The surface that this binder covers is a patch of β-strands bordered by loops and a helix, on a PDZ domain-containing protein from Agaricomycetes. The strands offer leucine, valine and threonine side chains, while the rim offers prolines, acidic residues and exposed backbone.

The target sequence: MSVWGKVGVQVCEVATTLYEKSRKSLVGDGTYAGFVEQVLSQVPNAVLPTPPSYGYLVYAQTGSTVTKRASDILPGDIMVALDAKLQGHKGIQKYHQNIGVGELFVAVVSDFEMKKSKVKVFQANQHVGQQSVEGVSYRLEDLKAGTIQVSLP

The starting binder, a nanobody of 124 residues: EVQLVESGGRLVRTGGSLRLSCAASGFTSSINAMGWFRQAPGKEREVVAAIIFGIGYPWHADFVKGRFTISRDNAKNTVYLQMNSLKPEDTAVYYCAAAGNAKRYTRESEYDYWGQGTQVTVSS

This is the structural model for those sequences.
């Protein structure tokens, strides 16, 4: 749908701008949801979020199981995670990462690498003394527990 | 404009079980999360369990994991706290709370509406 495509481009453009500004200032209230709400507030036709809902659901995954795939994950989509446990390898080293535990995880999709099942996002940075919005990648095949959902704003 | 009514608190023996209920009424379409908090005499109120609506993923504090379970009846706008293997340390006033726009749904400051509380007393 042309309206949804235009909204996604605008969301990605706003998120990129706020990422660049975040070197010198906090975006929103510094929370994951606060950053995304700040982005969506600047996009006239974006759907008003009702957390944890951030638009039309196009992808859902629980643990290693994909439970919904209505369309491709695209830049400008909104990723939400709850109690998500990711585990895998970076070379010979194992890694473990939890997101969305006791706090709603929300991020703006900046890219999706289908062959690697890798979602790149802009998200609020929780580390003190660093840029307040960061770019991060998540491999969907590494999700072992919990839920990841992606919605068209 | 949301009202919360807790029920089910009473005196029980160590090792016993108890089920608390919290019925929400009023403008309930505006809430996105509900939780149980407790406050023992002389202590700060602390989160016990919480659930965010939609995804419906429950959260439990470490000190109650395996013993307490939060659940929700969507049709009745009611949340429950099933409390098993009760200890004297669980003695407290238990509060139901609801939030309209919770993101850090385990944080007390996120909650807009509060019940009056129900007393749970666990005897040795």
């Amino acid at each position: 749908m042309s309206v949804w495509g235009k909204v996604g481009v605008q969301v990605c453009e706003v998120a990129t701008t706020l990422y660049e500004k975040s070197r010198k200032s906090l975006v929103g209230d510094g929370t994951y949801a606060g950053f995304v709400e700040q982005v969506l507030s600047q996009v006239p036709n974006a759907v008003l979020p009702t957390p944890p809902s951030y638009g039309y659901l196009v992808y859902a995954q629980t643990g290693s199981t994909v439970t919904k795939r209505a369309s491709d994950i695209l830049p400008g989509d909104i990723m939400v995670a709850l109690d998500a446990k990711l585990q895998g390898h970076k070379g010979i080293q194992k890694y473990h990462q939890n997101i969305g535990v006791g706090e709603l995880f929300v991020a703006v999709v900046s890219d999706f690498e289908m062959k690697k099942s890798k979602v790149k996002v802009f998200q609020a940075n929780q580390h003190v003394g660093q840029q307040s919005v960061e770019g991060v990648s998540y491999r969907l095949e590494d999700l072992k527990a919990g839920t990841i959902q992606v919605s068209l704003p | 404009e949301v009202q919360l009514v807790e029920s089910g608190g009473r005196l029980v023996r160590t090792g016993g079980s108890l089920r608390l209920s919290c019925a929400a009424s009023g403008f309930t379409s505006s809430i996105n999360a509900m939780g149980w908090f407790r406050q023992a005499p002389g202590k700060e109120r602390e989160v016990v369990a919480a659930i965010i609506f939609g995804i419906g993923y429950p959260w439990h504090a470490d000190f109650v994991k395996g013993r307490f379970t939060i659940s929700r009846d969507n049709a009745k706008n009611t949340v429950y706290l099933q409390m098993n293997s009760l200890k004297p340390e669980d003695t407290a006033v238990y509060y139901c709370a609801a939030a309209g726009n919770a993101k850090r749904y385990t944080r007390e400051s996120e909650y807009d509406y509060w019940g009056q509380g129900t007393q749970v007393t666990v005897s040795s």

Every structure here is predicted, and every verdict on binding is computed from those structures rather than measured. Residues are numbered sequentially along each chain, not by an antibody convention.

At the start, the binder's CDR2 lays I52, I55 and Y57 around target L82. In CDR3, K103 and R104 form salt bridges with target E37 and E103, respectively, while Y105 and T106 hydrogen-bond to the backbone of target G102. In CDR1, N32 hydrogen-bonds to the backbone of target P51.

Trial 1 is N32->I/R104->N/T106->L: predicted binding deteriorates sharply versus the starting design. Isoleucine and leucine cannot make the side-chain hydrogen bonds that N32 and T106 offer to the target backbone, and asparagine lacks the charge that pairs R104 with target E103. The variant has no reliable pose, so these losses are plausible causes that we cannot separate.

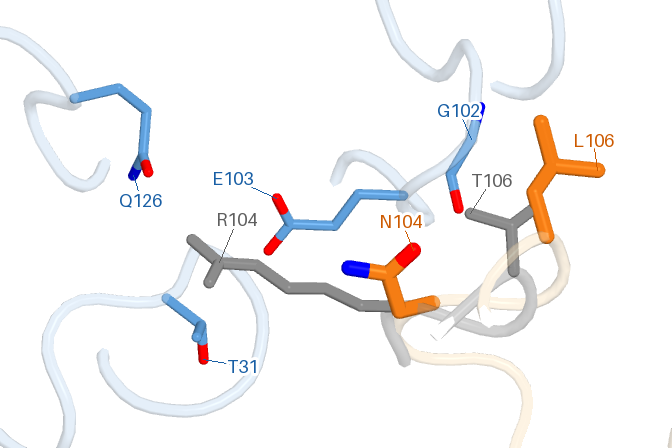
R104->N/T106->L near target T31, G102 and E103, with old side chains in gray, new ones in orange and target residues in blue. These views use one predicted model apiece and draw its polar contacts as dashes; the text follows the consensus of the predictions, so the two can differ.

In trial 2, with I55->T/Y105->V/T106->I present, modelled binding appears greatly diminished. In the starting design, I55 rests against target P52, L82 and T147, and Y105 covers target L82, G102 and E103. The new complex is too uncertain to read, but a polar threonine and a short valine would probably cover this surface less well, and isoleucine removes the hydroxyl at 106.

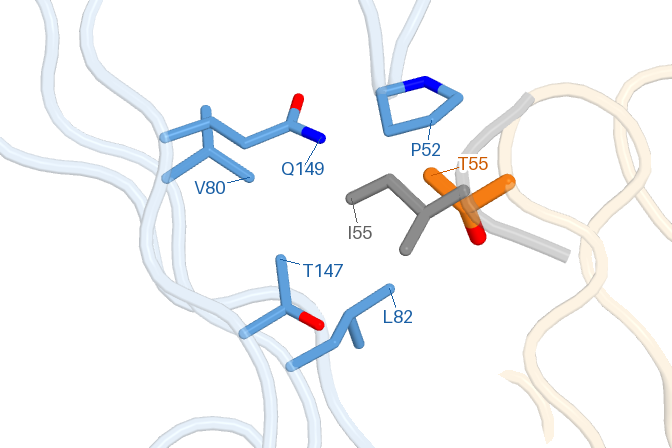
I55->T near target P52, L82 and T147, with the variant laid onto the earlier design's pose.

The F53->Y/W59->L/Y105->T variant of trial 3 shows much reduced predicted binding. Binder F53 only grazes target P52, and W59 only brushes target V101 and G102. Losing the well-packed Y105 ring is therefore the likeliest cause, although there is no trustworthy pose to confirm it. The starting design stays in place.

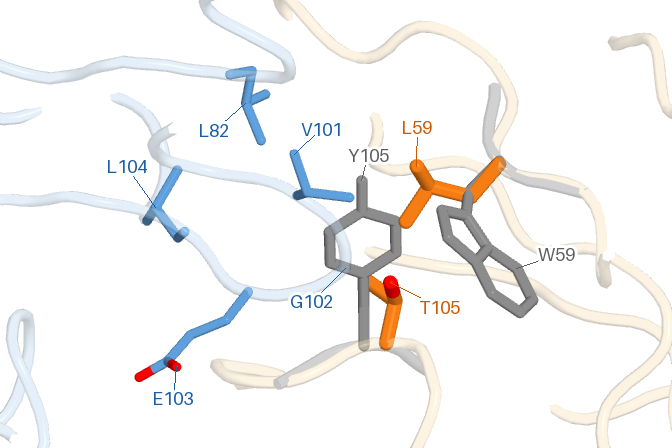
Y105->T/W59->L overlaid on the earlier pose, beside target L82, V101, G102 and E103.

In trial 4, the G56->D/Y57->K/K103->Y variant looks like a far better binder than the starting design in the prediction. Binder position 103 gives up its salt bridge with target E37 but keeps its backbone pairing with target L104. The tyrosine packs against target T31, A33, E103 and L104, and hydrogen-bonds to E103 and to the backbone of Y32 and A33. A ring may fill this site beside the helix better than a flexible lysine.

In CDR2, D56 hydrogen-bonds to target T67 and, through its backbone, to Q149, while K57 lies against target T62 instead of L82 and D83. Elsewhere, binder I52 reaches target L104, W59 meets target D83, and the G54 backbone bonds to target Q149, though N32 loses its hydrogen bond. The credit belongs to the set, which is carried forward as the best design so far.

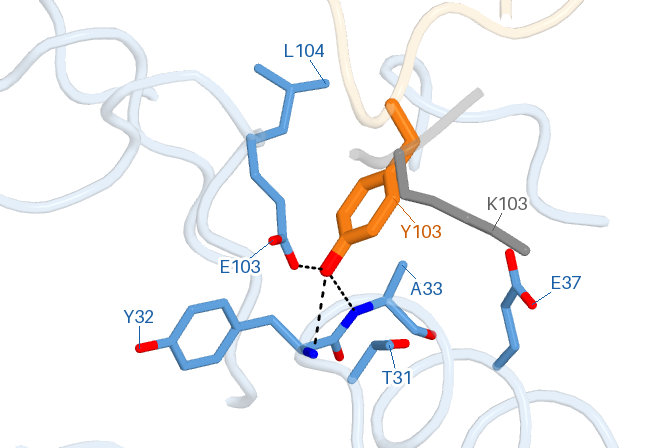
K103->Y among target T31, Y32, A33, E37, E103 and L104.

Trial 5 is W59->M/Y105->D: computed binding falls far below that of the best design so far. Before the change, W59 leans on target D83, while Y105 packs against target L82, G102, E103 and L104 and hydrogen-bonds to the backbone of G100 and G102. No dependable pose emerges afterwards. Aspartate would put a short, negative side chain beside leucines and acidic residues, which is probably a poor match.

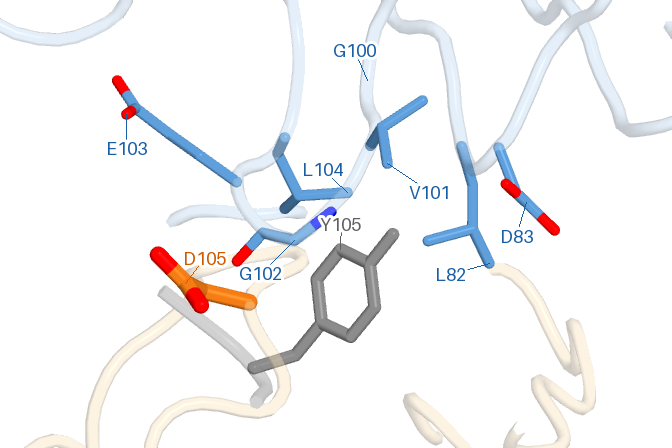
Y105->D overlaid on the earlier pose, with target L82, D83 and G100 through L104.

With Y103->F/Y105->A in trial 6, predicted binding appears much weaker than in the best design so far. Phenylalanine keeps the ring near target A33 but drops its hydroxyl, whereas alanine removes the whole ring that lies against target L82. The second change looks more drastic, but the variant cannot be placed with confidence and neither replacement is tested alone.

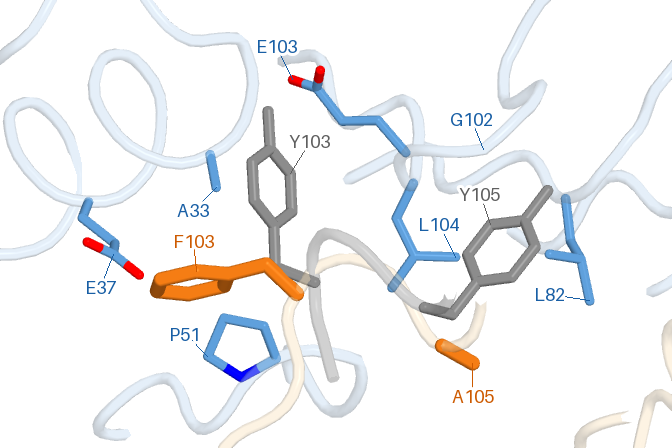
Y103->F/Y105->A overlaid on the earlier pose, near target A33, P51, L82 and L104.

The D56->Q/K57->S/R104->S variant of trial 7 shows a large drop in modelled binding. It alters the side chain that bonds to target T67 and shortens those that touch target T62 and E103. Its own contacts are uncertain, but lost packing and less positive charge near an acidic rim could both contribute.

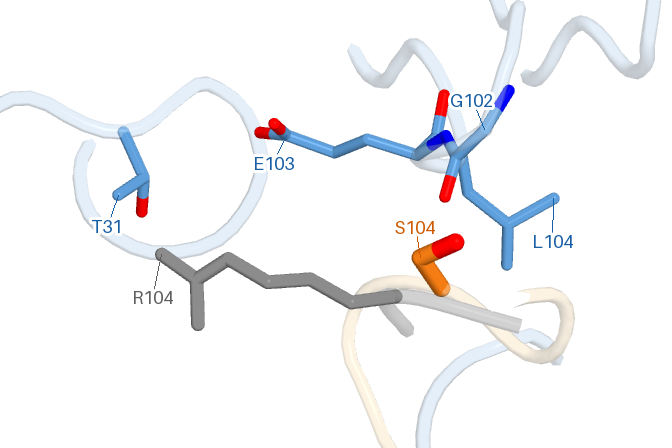
R104->S overlaid on the earlier pose, beside target T31, G102, E103 and L104.

In trial 8, the D56->P/K57->Y variant is predicted to be a better binder than the best design so far. Proline gives up the hydrogen bonds to target T67 and Q149 and only skims T62 and Q149. Tyrosine, the starting residue at 57, keeps lysine's contact with target T62 and adds L82, D83, G146 and T147. Broader packing may outweigh the lost bonds, and proline may help by stiffening CDR2. Both replacements are carried forward.

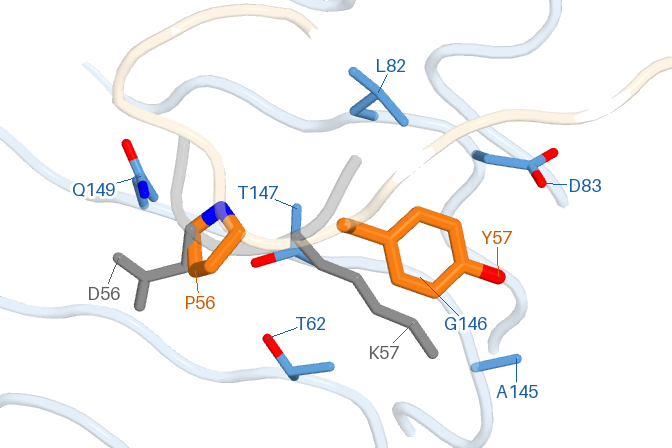
D56->P/K57->Y near target T62, L82, D83, G146, T147 and Q149.

Trial 9 is Y57->N/G100->F/Y103->F: predicted binding improves over the best design so far. N57 trades the ring's broad packing for hydrogen bonds to the side chain and backbone of target T147, while still touching G146. F103 loses the tyrosine's hydrogen bond to target A33 and its contact with E103, but keeps the packing against A33, P51 and L104 and the backbone pairing with L104. These nonpolar neighbours seem to suit a plain ring.

Binder N32 also regains its bond to target P51, and P56 settles against target T147. Binder G100 lightly touches target T50 and P51, yet F100 makes no consistent contact, so the contacts do not explain its role. All three replacements are kept. Since Y103->F is tolerated here, suspicion for trial 6 falls more heavily on Y105->A, although the backgrounds differ.

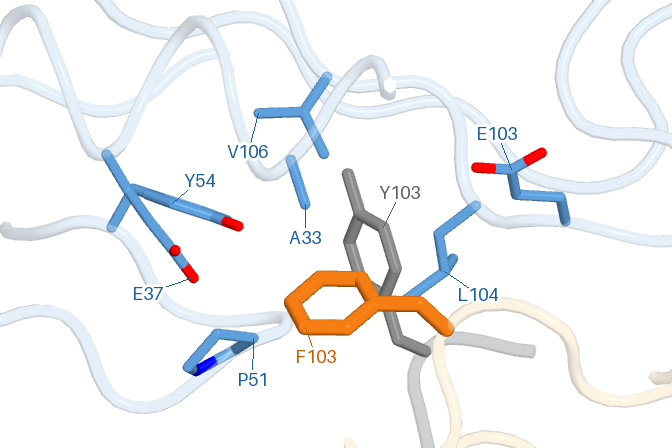
Y103->F among target A33, E37, P51, Y54, L104 and V106.

In the presence of F53->M/P56->Y/N57->S, in trial 10, computed binding appears greatly diminished. M53, like the phenylalanine, only grazes target P52. Y56 leaves target T147 for A60, T67 and K68 and makes a backbone hydrogen bond to Q149, while S57 bonds to target T62 instead of T147. Binder I52 and Y105 gain contact with target L104, and W59 gains a hydrogen bond to target D83. New contacts do not guarantee a better design, and here they may fail to repay the lost hold on target G146 and T147.

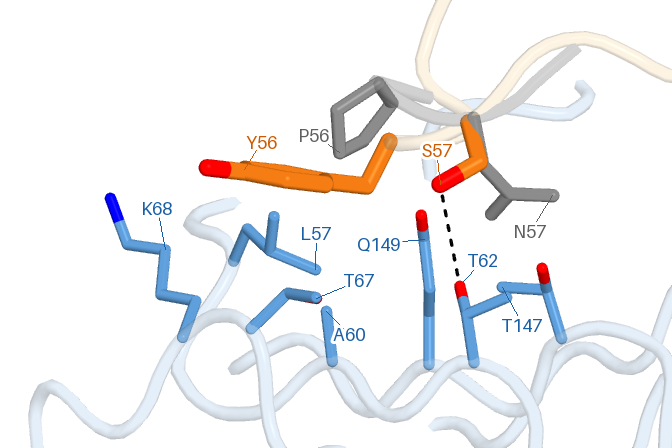
P56->Y/N57->S near target A60, T62, T67, K68 and T147, with the old binder laid onto the new pose.

The N32->I/N101->R/R104->G variant of trial 11 shows far weaker predicted binding than the best design so far. It removes the side chains that bond to target P51 and pair with target E103, and glycine may also loosen CDR3. Binder N101 makes only glancing contact with target P51, and without a credible pose we cannot say what arginine does there.

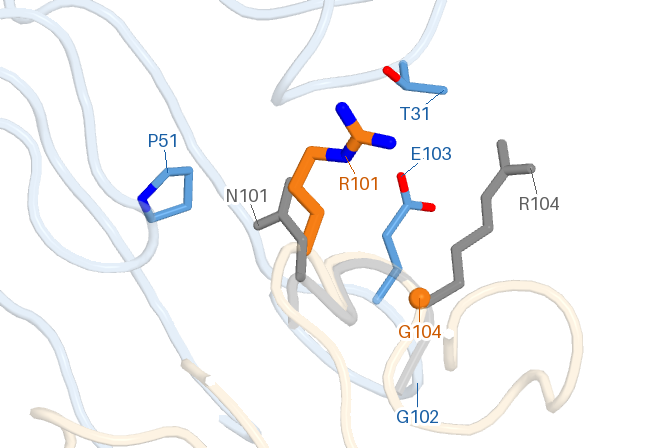
N101->R/R104->G near target T31, P51, G102 and E103.

In trial 12, the I52->V/W59->Y/Y105->R variant looks like a much worse binder in the model. Valine shortens a side chain lying against target P52 and L82, and tyrosine offers target D83 a smaller ring than tryptophan. Arginine might seem suited to the nearby acids, but it is unlikely to reproduce the fit of Y105 between target L82 and the G102 loop. This is inference, because the variant's placement is unresolved.

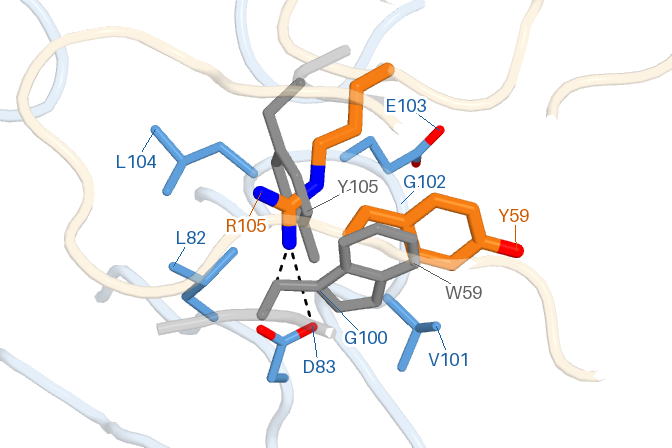
W59->Y/Y105->R with target L82, D83 and G100 through L104.

Trial 13 is P56->N/F103->T: predicted binding deteriorates steeply versus the best design so far. T103 still touches target A33, P51 and L104 and keeps the backbone pairing, so its contacts alone do not explain the drop, though it presumably fills the site less fully. N56 loses proline's contact with target T147. Its neighbours change too: G54 loses its bond to target Q149, and N57 loses target G146 and the T147 backbone. New contacts from binder N57 to target L82 and from binder N101 to target P51 apparently do not compensate.

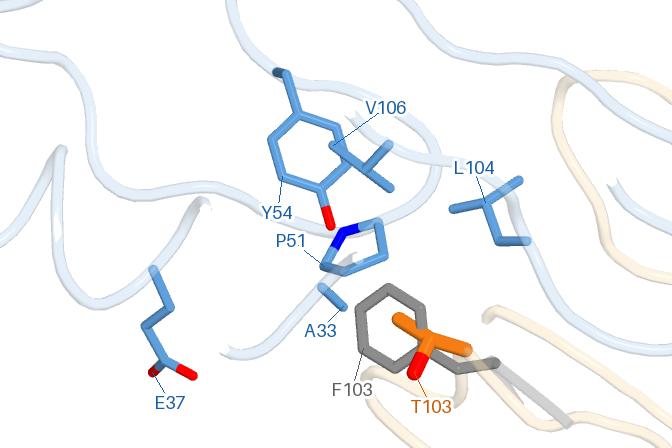
F103->T among target A33, E37, P51, Y54, L104 and V106.

With N32->W/Y105->Q/T106->S in trial 14, modelled binding appears severely reduced. Tryptophan puts bulk where asparagine bonds to the backbone of target P51. Glutamine and serine can still form hydrogen bonds, but offer less surface to target L82 and G102. No convincing pose is found, so the result only hints that polar groups alone are not enough here.

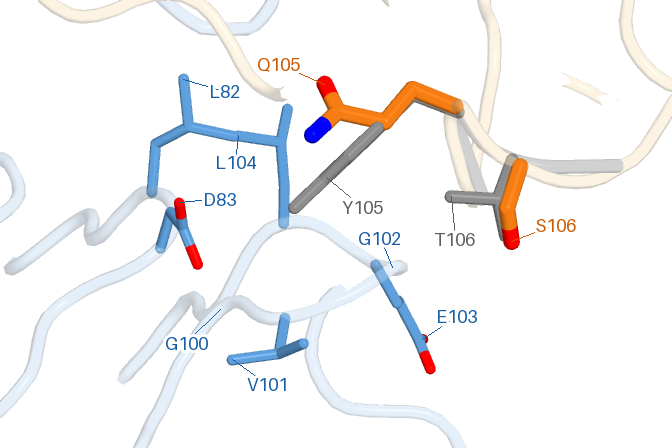
Y105->Q/T106->S overlaid on the earlier pose, with target L82, D83 and G100 through L104.

The F53->Y/Y105->T variant of trial 15 shows much lower predicted binding than the best design so far. Both replacements appear in trial 3, but this time W59 is intact, and the binder again cannot be placed reliably. Because F53 only brushes target P52, the likelier cause is the loss of Y105's packing against target L82 and its hydrogen bonding to the G100 and G102 backbone. An effect of Y53 cannot be excluded.

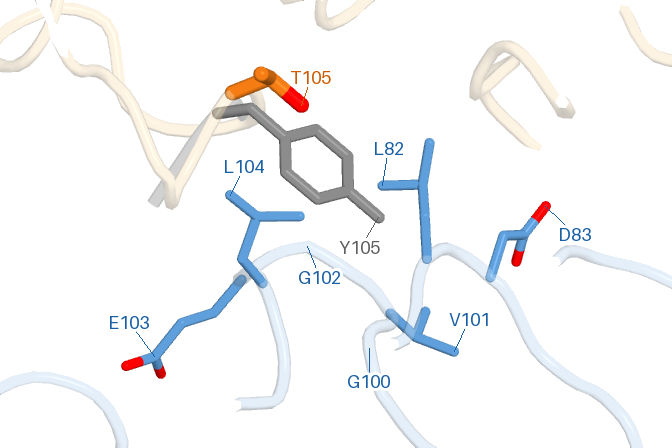
Y105->T overlaid on the earlier pose, near target L82, G100, G102 and E103.

The best design overall comes from trial 9. It differs from the start by G56->P/Y57->N/G100->F/K103->F, has a confidently modelled interface, and is predicted to bind far better.

Its sequence: EVQLVESGGRLVRTGGSLRLSCAASGFTSSINAMGWFRQAPGKEREVVAAIIFGIPNPWHADFVKGRFTISRDNAKNTVYLQMNSLKPEDTAVYYCAAAFNAFRYTRESEYDYWGQGTQVTVSS

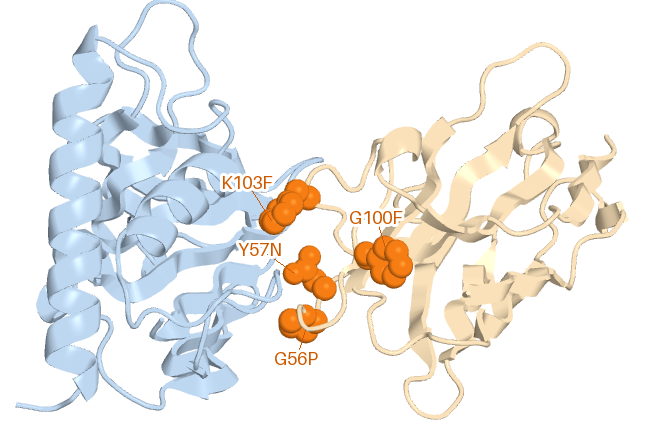
The whole final complex, with the target in pale blue, the binder in pale orange and the side chains that differ from the start as orange spheres.

The predictions favor a CDR3 that pairs its backbone with target G102 and L104 and carries aromatic rings at binder positions 103 and 105. At 103, phenylalanine or tyrosine suits the site formed by target A33, P51 and L104. At 105 they favor tyrosine: every variant with a nonaromatic residue there fares far worse, although each also carries other changes. With the same caveat, they favor R104 beside target E103 and T106 against target G102.

In CDR2, the predictions favor hydrophobic I52 and I55 over target P52 and L82, proline at 56 with asparagine at 57 against target T147, and W59 beside target D83. Hydrogen bonds from the G54 backbone to target Q149 and from N32 in CDR1 to target P51 round out the interface. They argue against removing the rings at 103 and 105, shortening R104, putting bulky nonpolar residues at 32 or 106, and trading the fit of P56 and N57 at target T147 for contacts farther away.